Student: The target is a DUF1508 domain-containing protein from Bacteroidota, possibly just one domain of it. Its sequence is MKKPTYTIIEHEDGFNLRLLNENDELILGSTNYTTFKECEKFLATLKVHMCFQTNFCRTKNAKGKFGFEIRTCWDDLIAISNQYETRNEREEAMLEAFDSNKKAVFIYGKHPIQKPISLMHCA

The starting design, a 66-residue minibinder, is MKEYRISELEDFLKKSGYSEQAKEMAKILSEFLGGKDYKFRVERDKKKTKIYIVYDDNDEIVLPFP

Predicted starting complex, target first:
């Protein structure tokens, strides 16, 4: 049976982690890192932070779409979700992210899902 | 400075108020570290706690305290 996956996507500006569900659909993507090794090391940090529902912060963008972010207790952004048309879809996606994080395996060389998540600033 | 081993991590997290998350967090970190019993240290800043796991090249794992 297929499992959710974490994978690393290369961009011109660096690398980021992506969590995909069992259907290879994007749930969320991390902030960008300069090197593959930095991004790979960040996986543990991301997964640990996602053990806490209080680190899931709800958002609404300028177009009125619903999303969520993963943030540290210092309010540092570490990942951004896909965007959803309704609040209910966002709430379901937050539960899916929480559960998928528990089950996900890391896979090298997984096909990237088309275009990467919108550019995120990398500190 | 207090130092611990990864084999002590689950118990440390339980004692620190993360009883429900401790097993999952310890599993995540142990798998990432290849089962090796690295050291971690704890740093407190006001009401917040950070756990630092030193492996290979001084990588940092930040664990929030609610």
């Amino acid at each position: 049976m297929k499992k959710p996956t974490y994978t690393i996507i290369e961009h011109e500006d660096g690398f980021n982690l992506r969590l995909l569900n069992e259907n290879d659909e994007l749930i969320l993507g991390s902030t960008n890192y300069t090197t593959f090794k930095e991004c790979e090391k960040f996986l543990a940090t991301l997964k640990v932070h996602m053990c806490f529902q209080t680190n899931f912060c709800r958002t609404k963008n300028a177009k009125g779409k619903f999303g969520f972010e993963i943030r540290t207790c210092w309010d540092d952004l570490i990942a951004i979700s896909n965007q959803y048309e309704t609040r209910n879809e966002r709430e379901e996606a937050m539960l899916e992210a929480f559960d998928s994080n528990k089950k996900a395996v890391f896979i090298y060389g997984k096909h990237p899902i088309q275009k990467p998540i919108s550019l995120m600033h990398c500190a | 400075m207090k130092e611990y081993r990864i084999s002590e991590l689950e118990d440390f997290l339980k004692k620190s108020g993360y009883s429900e998350q401790a097993k999952e967090m310890a599993k995540i970190l142990s798998e990432f570290l290849g089962g090796k019993d690295y050291k971690f240290r704890v740093e407190r800043d006001k009401k917040k706690t950070k756990i630092y796991i030193v492996y290979d090249d001084n990588d940092e794992i930040v664990l929030p305290f609610p």

Where does it sit?

Tutor: On a helical surface of the target that includes K41, A44, V48 and C51, and on loop residues F52 and W74. The binder uses its second helix, strands and loops. All structures and effects on binding here are computed, with nothing measured in a laboratory.

Student: The first trial changes the binder by Q21S/K48R/I51V/V62E. What happens?

Tutor: Q21 rests against the target's C51 and F52, and K48 against its W74, while I51 and V62 have no steady contact. The set is predicted to boost binding and becomes the working design. The pose shifts: S21 hydrogen-bonds to the target's C51 backbone, R48 stays on W74, and E62 makes a backbone hydrogen bond to T45 and touches H49, though near the like-charged D76. Binder T49 gains a backbone hydrogen bond to W74, K50 a salt bridge to D76, and I61 contact with A44, while F32 leaves K41. The added polar bonds may help, but no single change can take credit.

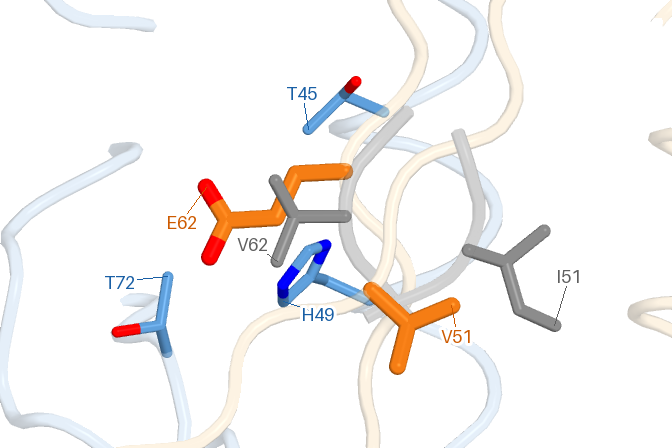
V62E and I51V near target T45, H49 and T72, with old side chains gray, new ones orange and target residues blue. These views use one predicted model apiece and draw its polar contacts as dashes; the text goes by what most predictions agree on, which may be fewer bonds.

Student: What about F12Y/F65I?

Tutor: F12, in the first helix, makes no lasting contact, and loop residue F65 grazes the target's C73. This pair is predicted to strengthen binding, so it is carried forward. I65 now packs against C73, perhaps because a compact, branched side chain fits better than a ring. Y12 stays off the target but could also contribute.

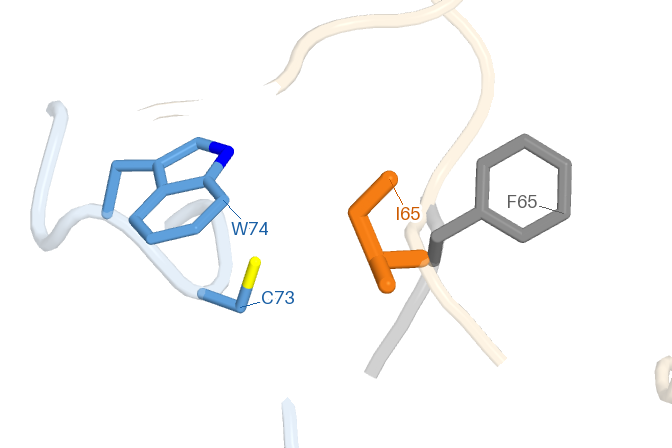
F65I beside target C73 and W74.

Student: And F40V/D45K?

Tutor: Both lie in the binder's first strand, without steady target contact. The variant is predicted to bind far worse and is dropped. Neither new residue reaches the target, so contacts don't explain it. Shrinking an aromatic residue or reversing a charge might disturb the binder's own fold.

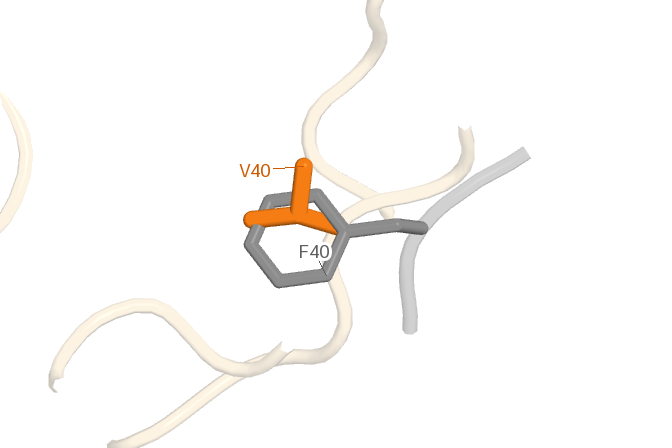
F40V, with no target residue close enough to draw.

Student: How does E24N/D45K fare?

Tutor: E24, in the second helix, leans on the target's C51, and D45 is off the interface. The pair is predicted to be very damaging and is discarded. No reliable pose emerges. D45K recurs from the previous trial, making it a suspect without proving anything.

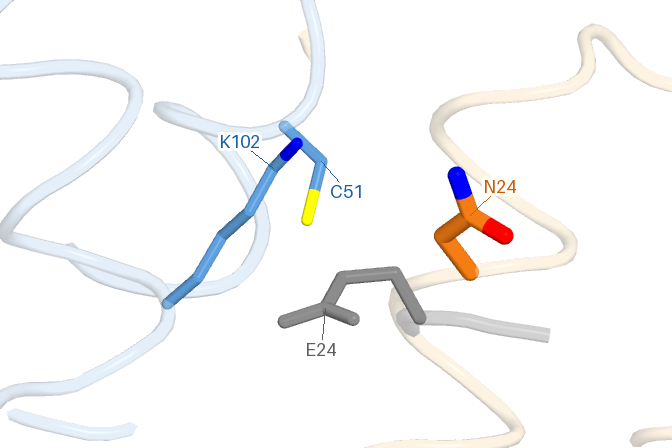
E24N near target C51 and K102, with the variant overlaid on the earlier pose.

Student: And E24N/F40V?

Tutor: The same C51 contact is involved, alongside the non-contacting F40. Binding is predicted to weaken sharply, so the working design stands. The binder's placement is again uncertain. Every pairing of these three changes does badly, so no lone culprit accounts for them all.

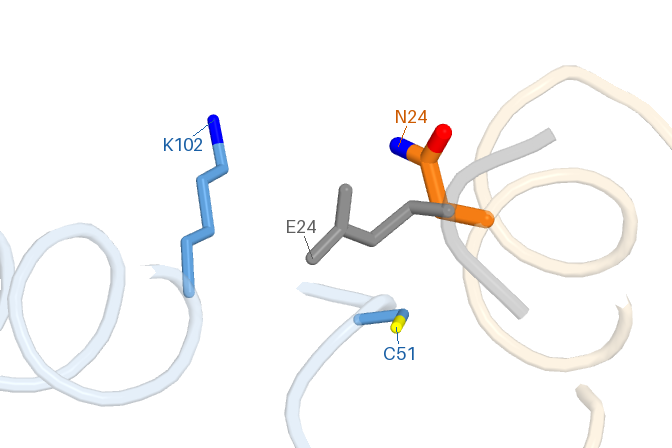
E24N by target C51 and K102, with the variant superposed on the earlier pose.

Student: What does E8D/I28V/E43F/N58G do?

Tutor: Only I28, in the second helix, holds a target contact, lying against K47 and V48. The set is predicted to diminish binding greatly and is rejected. V28 and L29 now meet the target's F52, F32 meets V48, and P66 meets C73. Binder Y18 and S21 lose F52, and E24 loses C51. The helix seems to slide along the site, though any of the changes could be responsible.

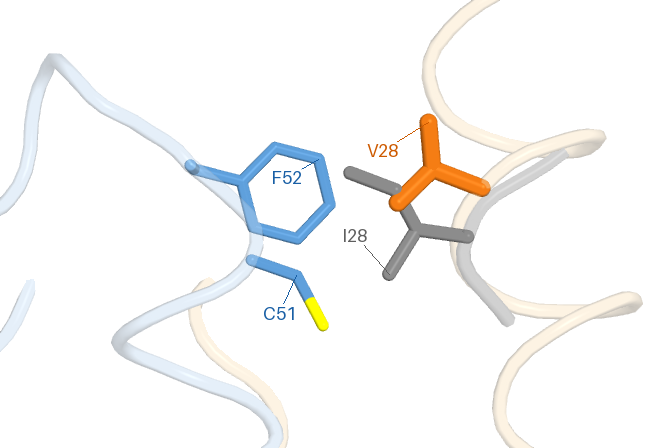
I28V near target C51 and F52, with the old binder overlaid on the new pose.

Student: Next is E24W/K50Y.

Tutor: E24 touches the target's C51, while K50, in the second strand, lies on W74 and pairs with D76. These changes are predicted to be strongly deleterious and are left behind. There is no trustworthy pose, but tyrosine cannot keep the salt bridge, and tryptophan may crowd C51.

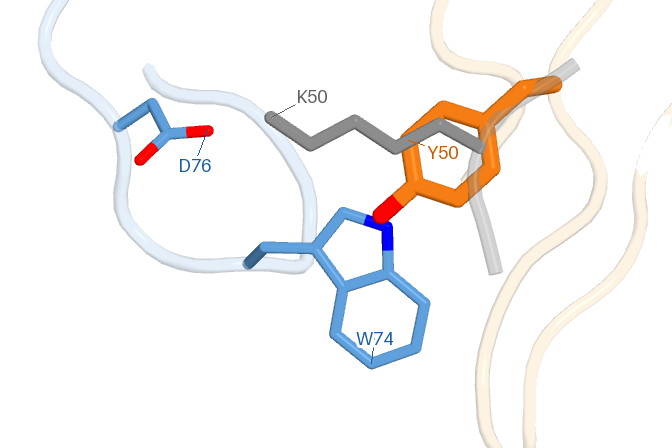
K50Y near target W74 and D76, with the variant laid onto the earlier pose.

Student: How about S21Q/R48K/V51I/V54I?

Tutor: S21 contacts the target's F52, and R48 lies on W74, here also bridging to D76. Neither valine has a steady contact. Much worse binding is predicted, and nothing is kept. The pose is unresolved. Three changes restore starting residues, which may suit the shifted arrangement poorly, but V54I could equally be the cause.

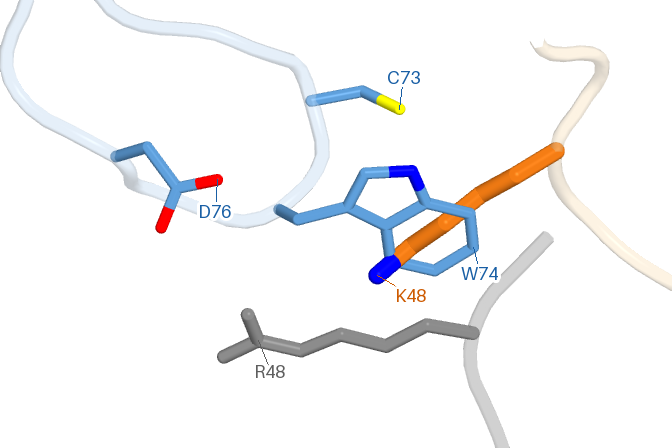
R48K near target C73, W74 and D76, with the variant placed on the earlier pose.

Student: What happens with E24N/S30E?

Tutor: E24 sits against the target's C51, while S30, on the same helix, has no steady partner. The pair is predicted to be beneficial and joins the working design. N24 keeps C51 and also touches K102, where a short, neutral amide may fit well. E30 stays off the target. This suggests that F40V and D45K drive the earlier losses with E24N, unless S30E compensates for it here.

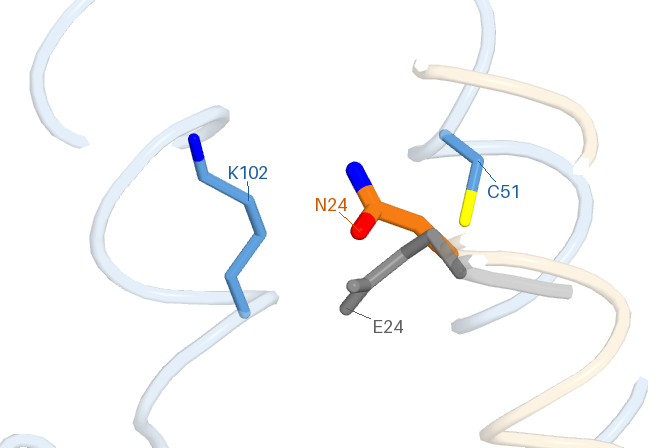
E24N beside target C51 and K102.

Student: And I6L/D59N?

Tutor: I6, in the first helix, is off the interface. D59, in the third strand, forms a salt bridge with the target's K41. This variant is predicted to bind worse and is set aside. N59 only brushes K41, and I61 loses T45, although F32 picks up the target's L43 and K47. Losing the charge pair is a likely reason, with I6L's share unknown.

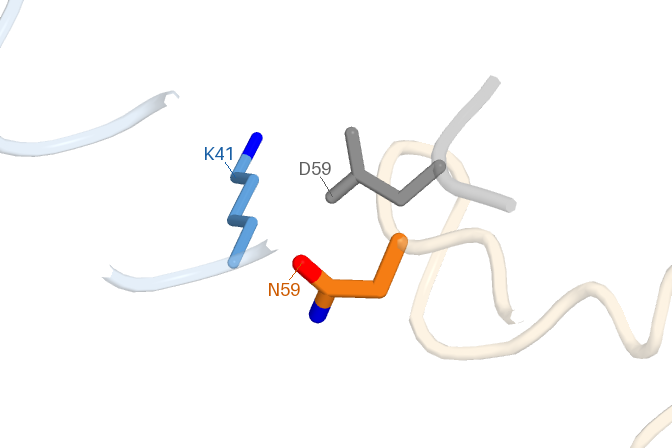
D59N beside target K41.

Student: What about M25L/T49V?

Tutor: M25, in the second helix, nestles against the target's V48 and F52, and T49 makes the backbone hydrogen bond to W74. The pair is predicted to weaken binding severely and is not adopted. No dependable pose results. Branched leucine may fit less well than flexible methionine. Valine could still make a backbone bond, so its effect is unclear.

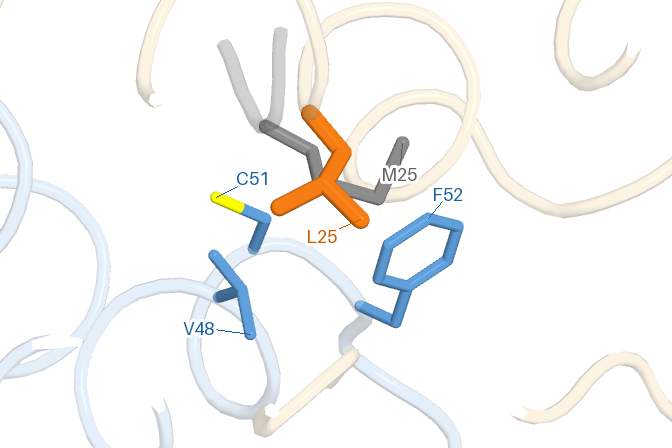
M25L near target V48, C51 and F52, with the variant overlaid on the earlier pose.

Student: Next comes Y55H/E60L/I61T/P64S.

Tutor: Y55 skims the target's K41 and E60 its T45. Strand residue I61 covers A44 and T45, and loop residue P64 fits against V48, H49 and F52. The combination is predicted to be highly damaging and is dropped. With the pose in doubt, I can only infer that threonine and serine suit these largely nonpolar contacts poorly.

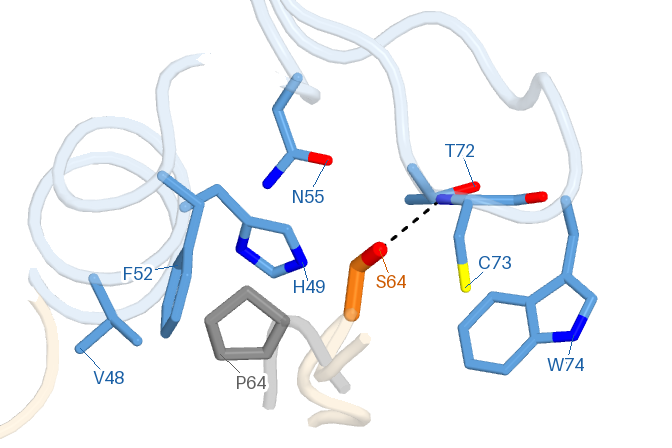
P64S among target V48, H49, F52, N55, T72, C73 and W74.

Student: And L29F/K47G/I61T/P64V?

Tutor: L29 touches the target's V48, binder K47 grazes W74, and I61 and P64 sit as just described. A large loss of binding is predicted, so the working design is unchanged. Again no pose is convincing. Valine is nonpolar, so proline's rigidity may matter too, but both trials share I61T, and F29 could crowd V48.

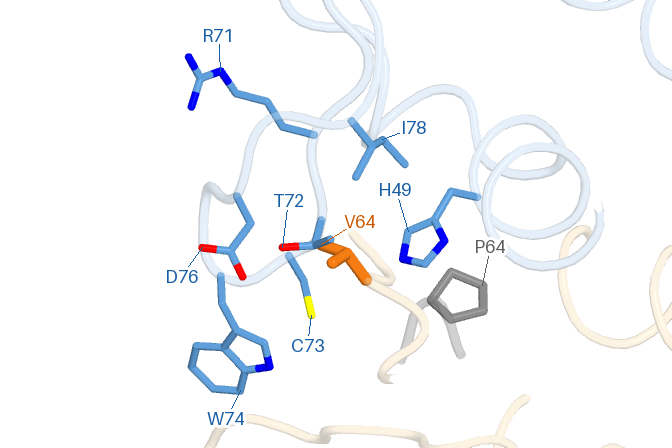
P64V near target H49, T72, C73 and W74, with the variant superposed on the earlier pose.

Student: What does D59N/L63F do?

Tutor: D59 pairs with the target's K41, and loop residue L63 lightly touches H49. It is predicted to diminish binding drastically and is rejected. The complex has no clear arrangement. The drop exceeds that with I6L/D59N, suggesting that the bulky ring adds to the cost of losing the charge.

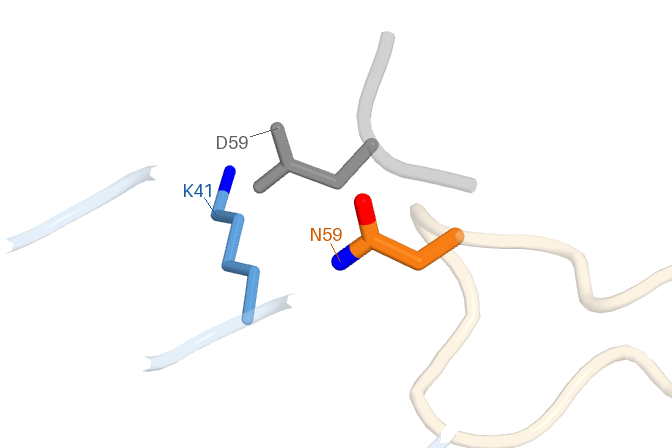
D59N near target K41.

Student: How does S21T/E62R fare?

Tutor: S21 bonds to the target's C51 backbone and touches F52. E62, in the third strand, bonds to T45 and lies against H49, near D76. The pair is predicted to be very deleterious and is discarded. Arginine removes the like-charge pairing with D76, yet no reliable pose forms. Its length, or threonine's extra methyl group, may spoil a close fit.

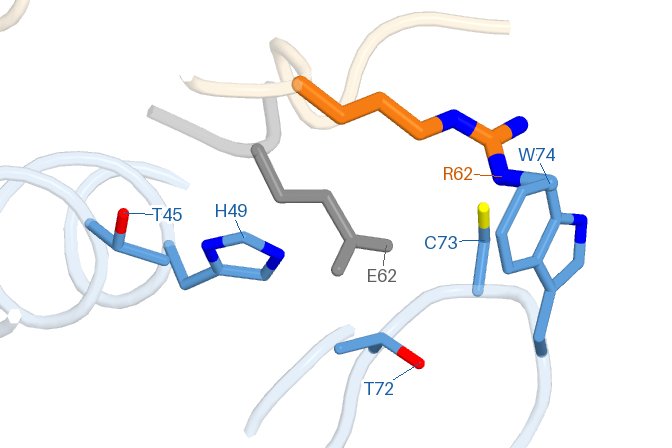
E62R near target T45, H49, T72, C73 and W74.

Student: And E20N/N24Q/F32D/R48K?

Tutor: E20, in the second helix, forms a salt bridge with the target's K102. N24 touches C51 and K102, F32 covers A44, and R48 lies on W74. The variant is predicted to bind much worse and is not kept. N20 loses its partner and Q24 moves to F52. K48 stays on W74, while D32 stays on A44 and pairs with the target's K47. That new bridge probably cannot offset losing the K102 contacts and a large nonpolar ring.

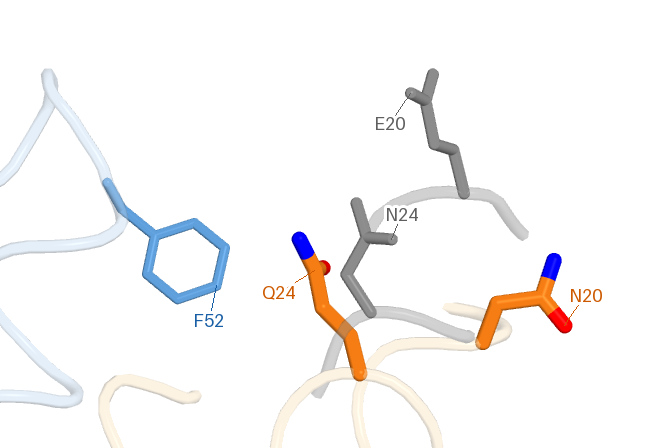
N24Q and E20N with target F52, the old binder laid onto the new pose.

Student: Which design is best overall?

Tutor: The one carrying Q21S/K48R/I51V/V62E, F12Y/F65I and E24N/S30E. It has a confidently modelled interface and is predicted to bind far better than the start. Its sequence is MKEYRISELEDYLKKSGYSESAKNMAKILEEFLGGKDYKFRVERDKKRTKVYIVYDDNDEIELPIP

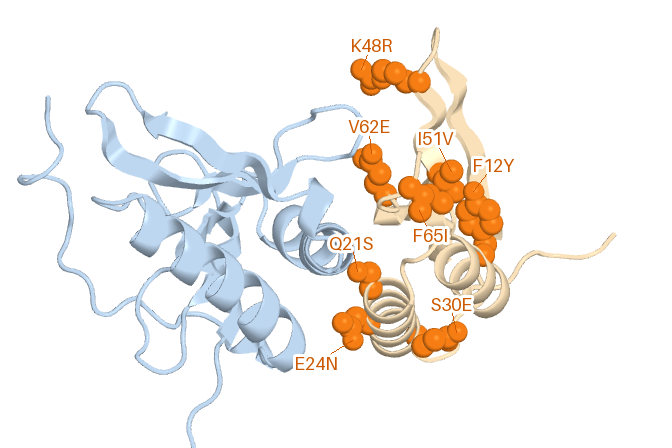
The whole final complex, with the target pale blue, the binder pale orange and side chains that differ from the start as orange spheres.

Student: So what does this target want from a binder?

Tutor: The predictions favor nonpolar cover along the target's A44, V48 and F52, supplied by binder Y18, M25, I28, L29, F32, I61 and P64. They favor small polar S21 and N24 beside C51, and acidic E20 and D59 facing K102 and K41. Long, basic R48 and K50 lie on W74, with K50 reaching D76, while T49 and E62 make backbone hydrogen bonds to W74 and T45.

They disfavor removing those salt bridges, making the nonpolar contacts polar, and adding rings at 24, 29, 50 or 63. Even changes away from the interface, such as F40V/D45K, can be costly. Since every trial combines changes, each preference for a single position remains an inference.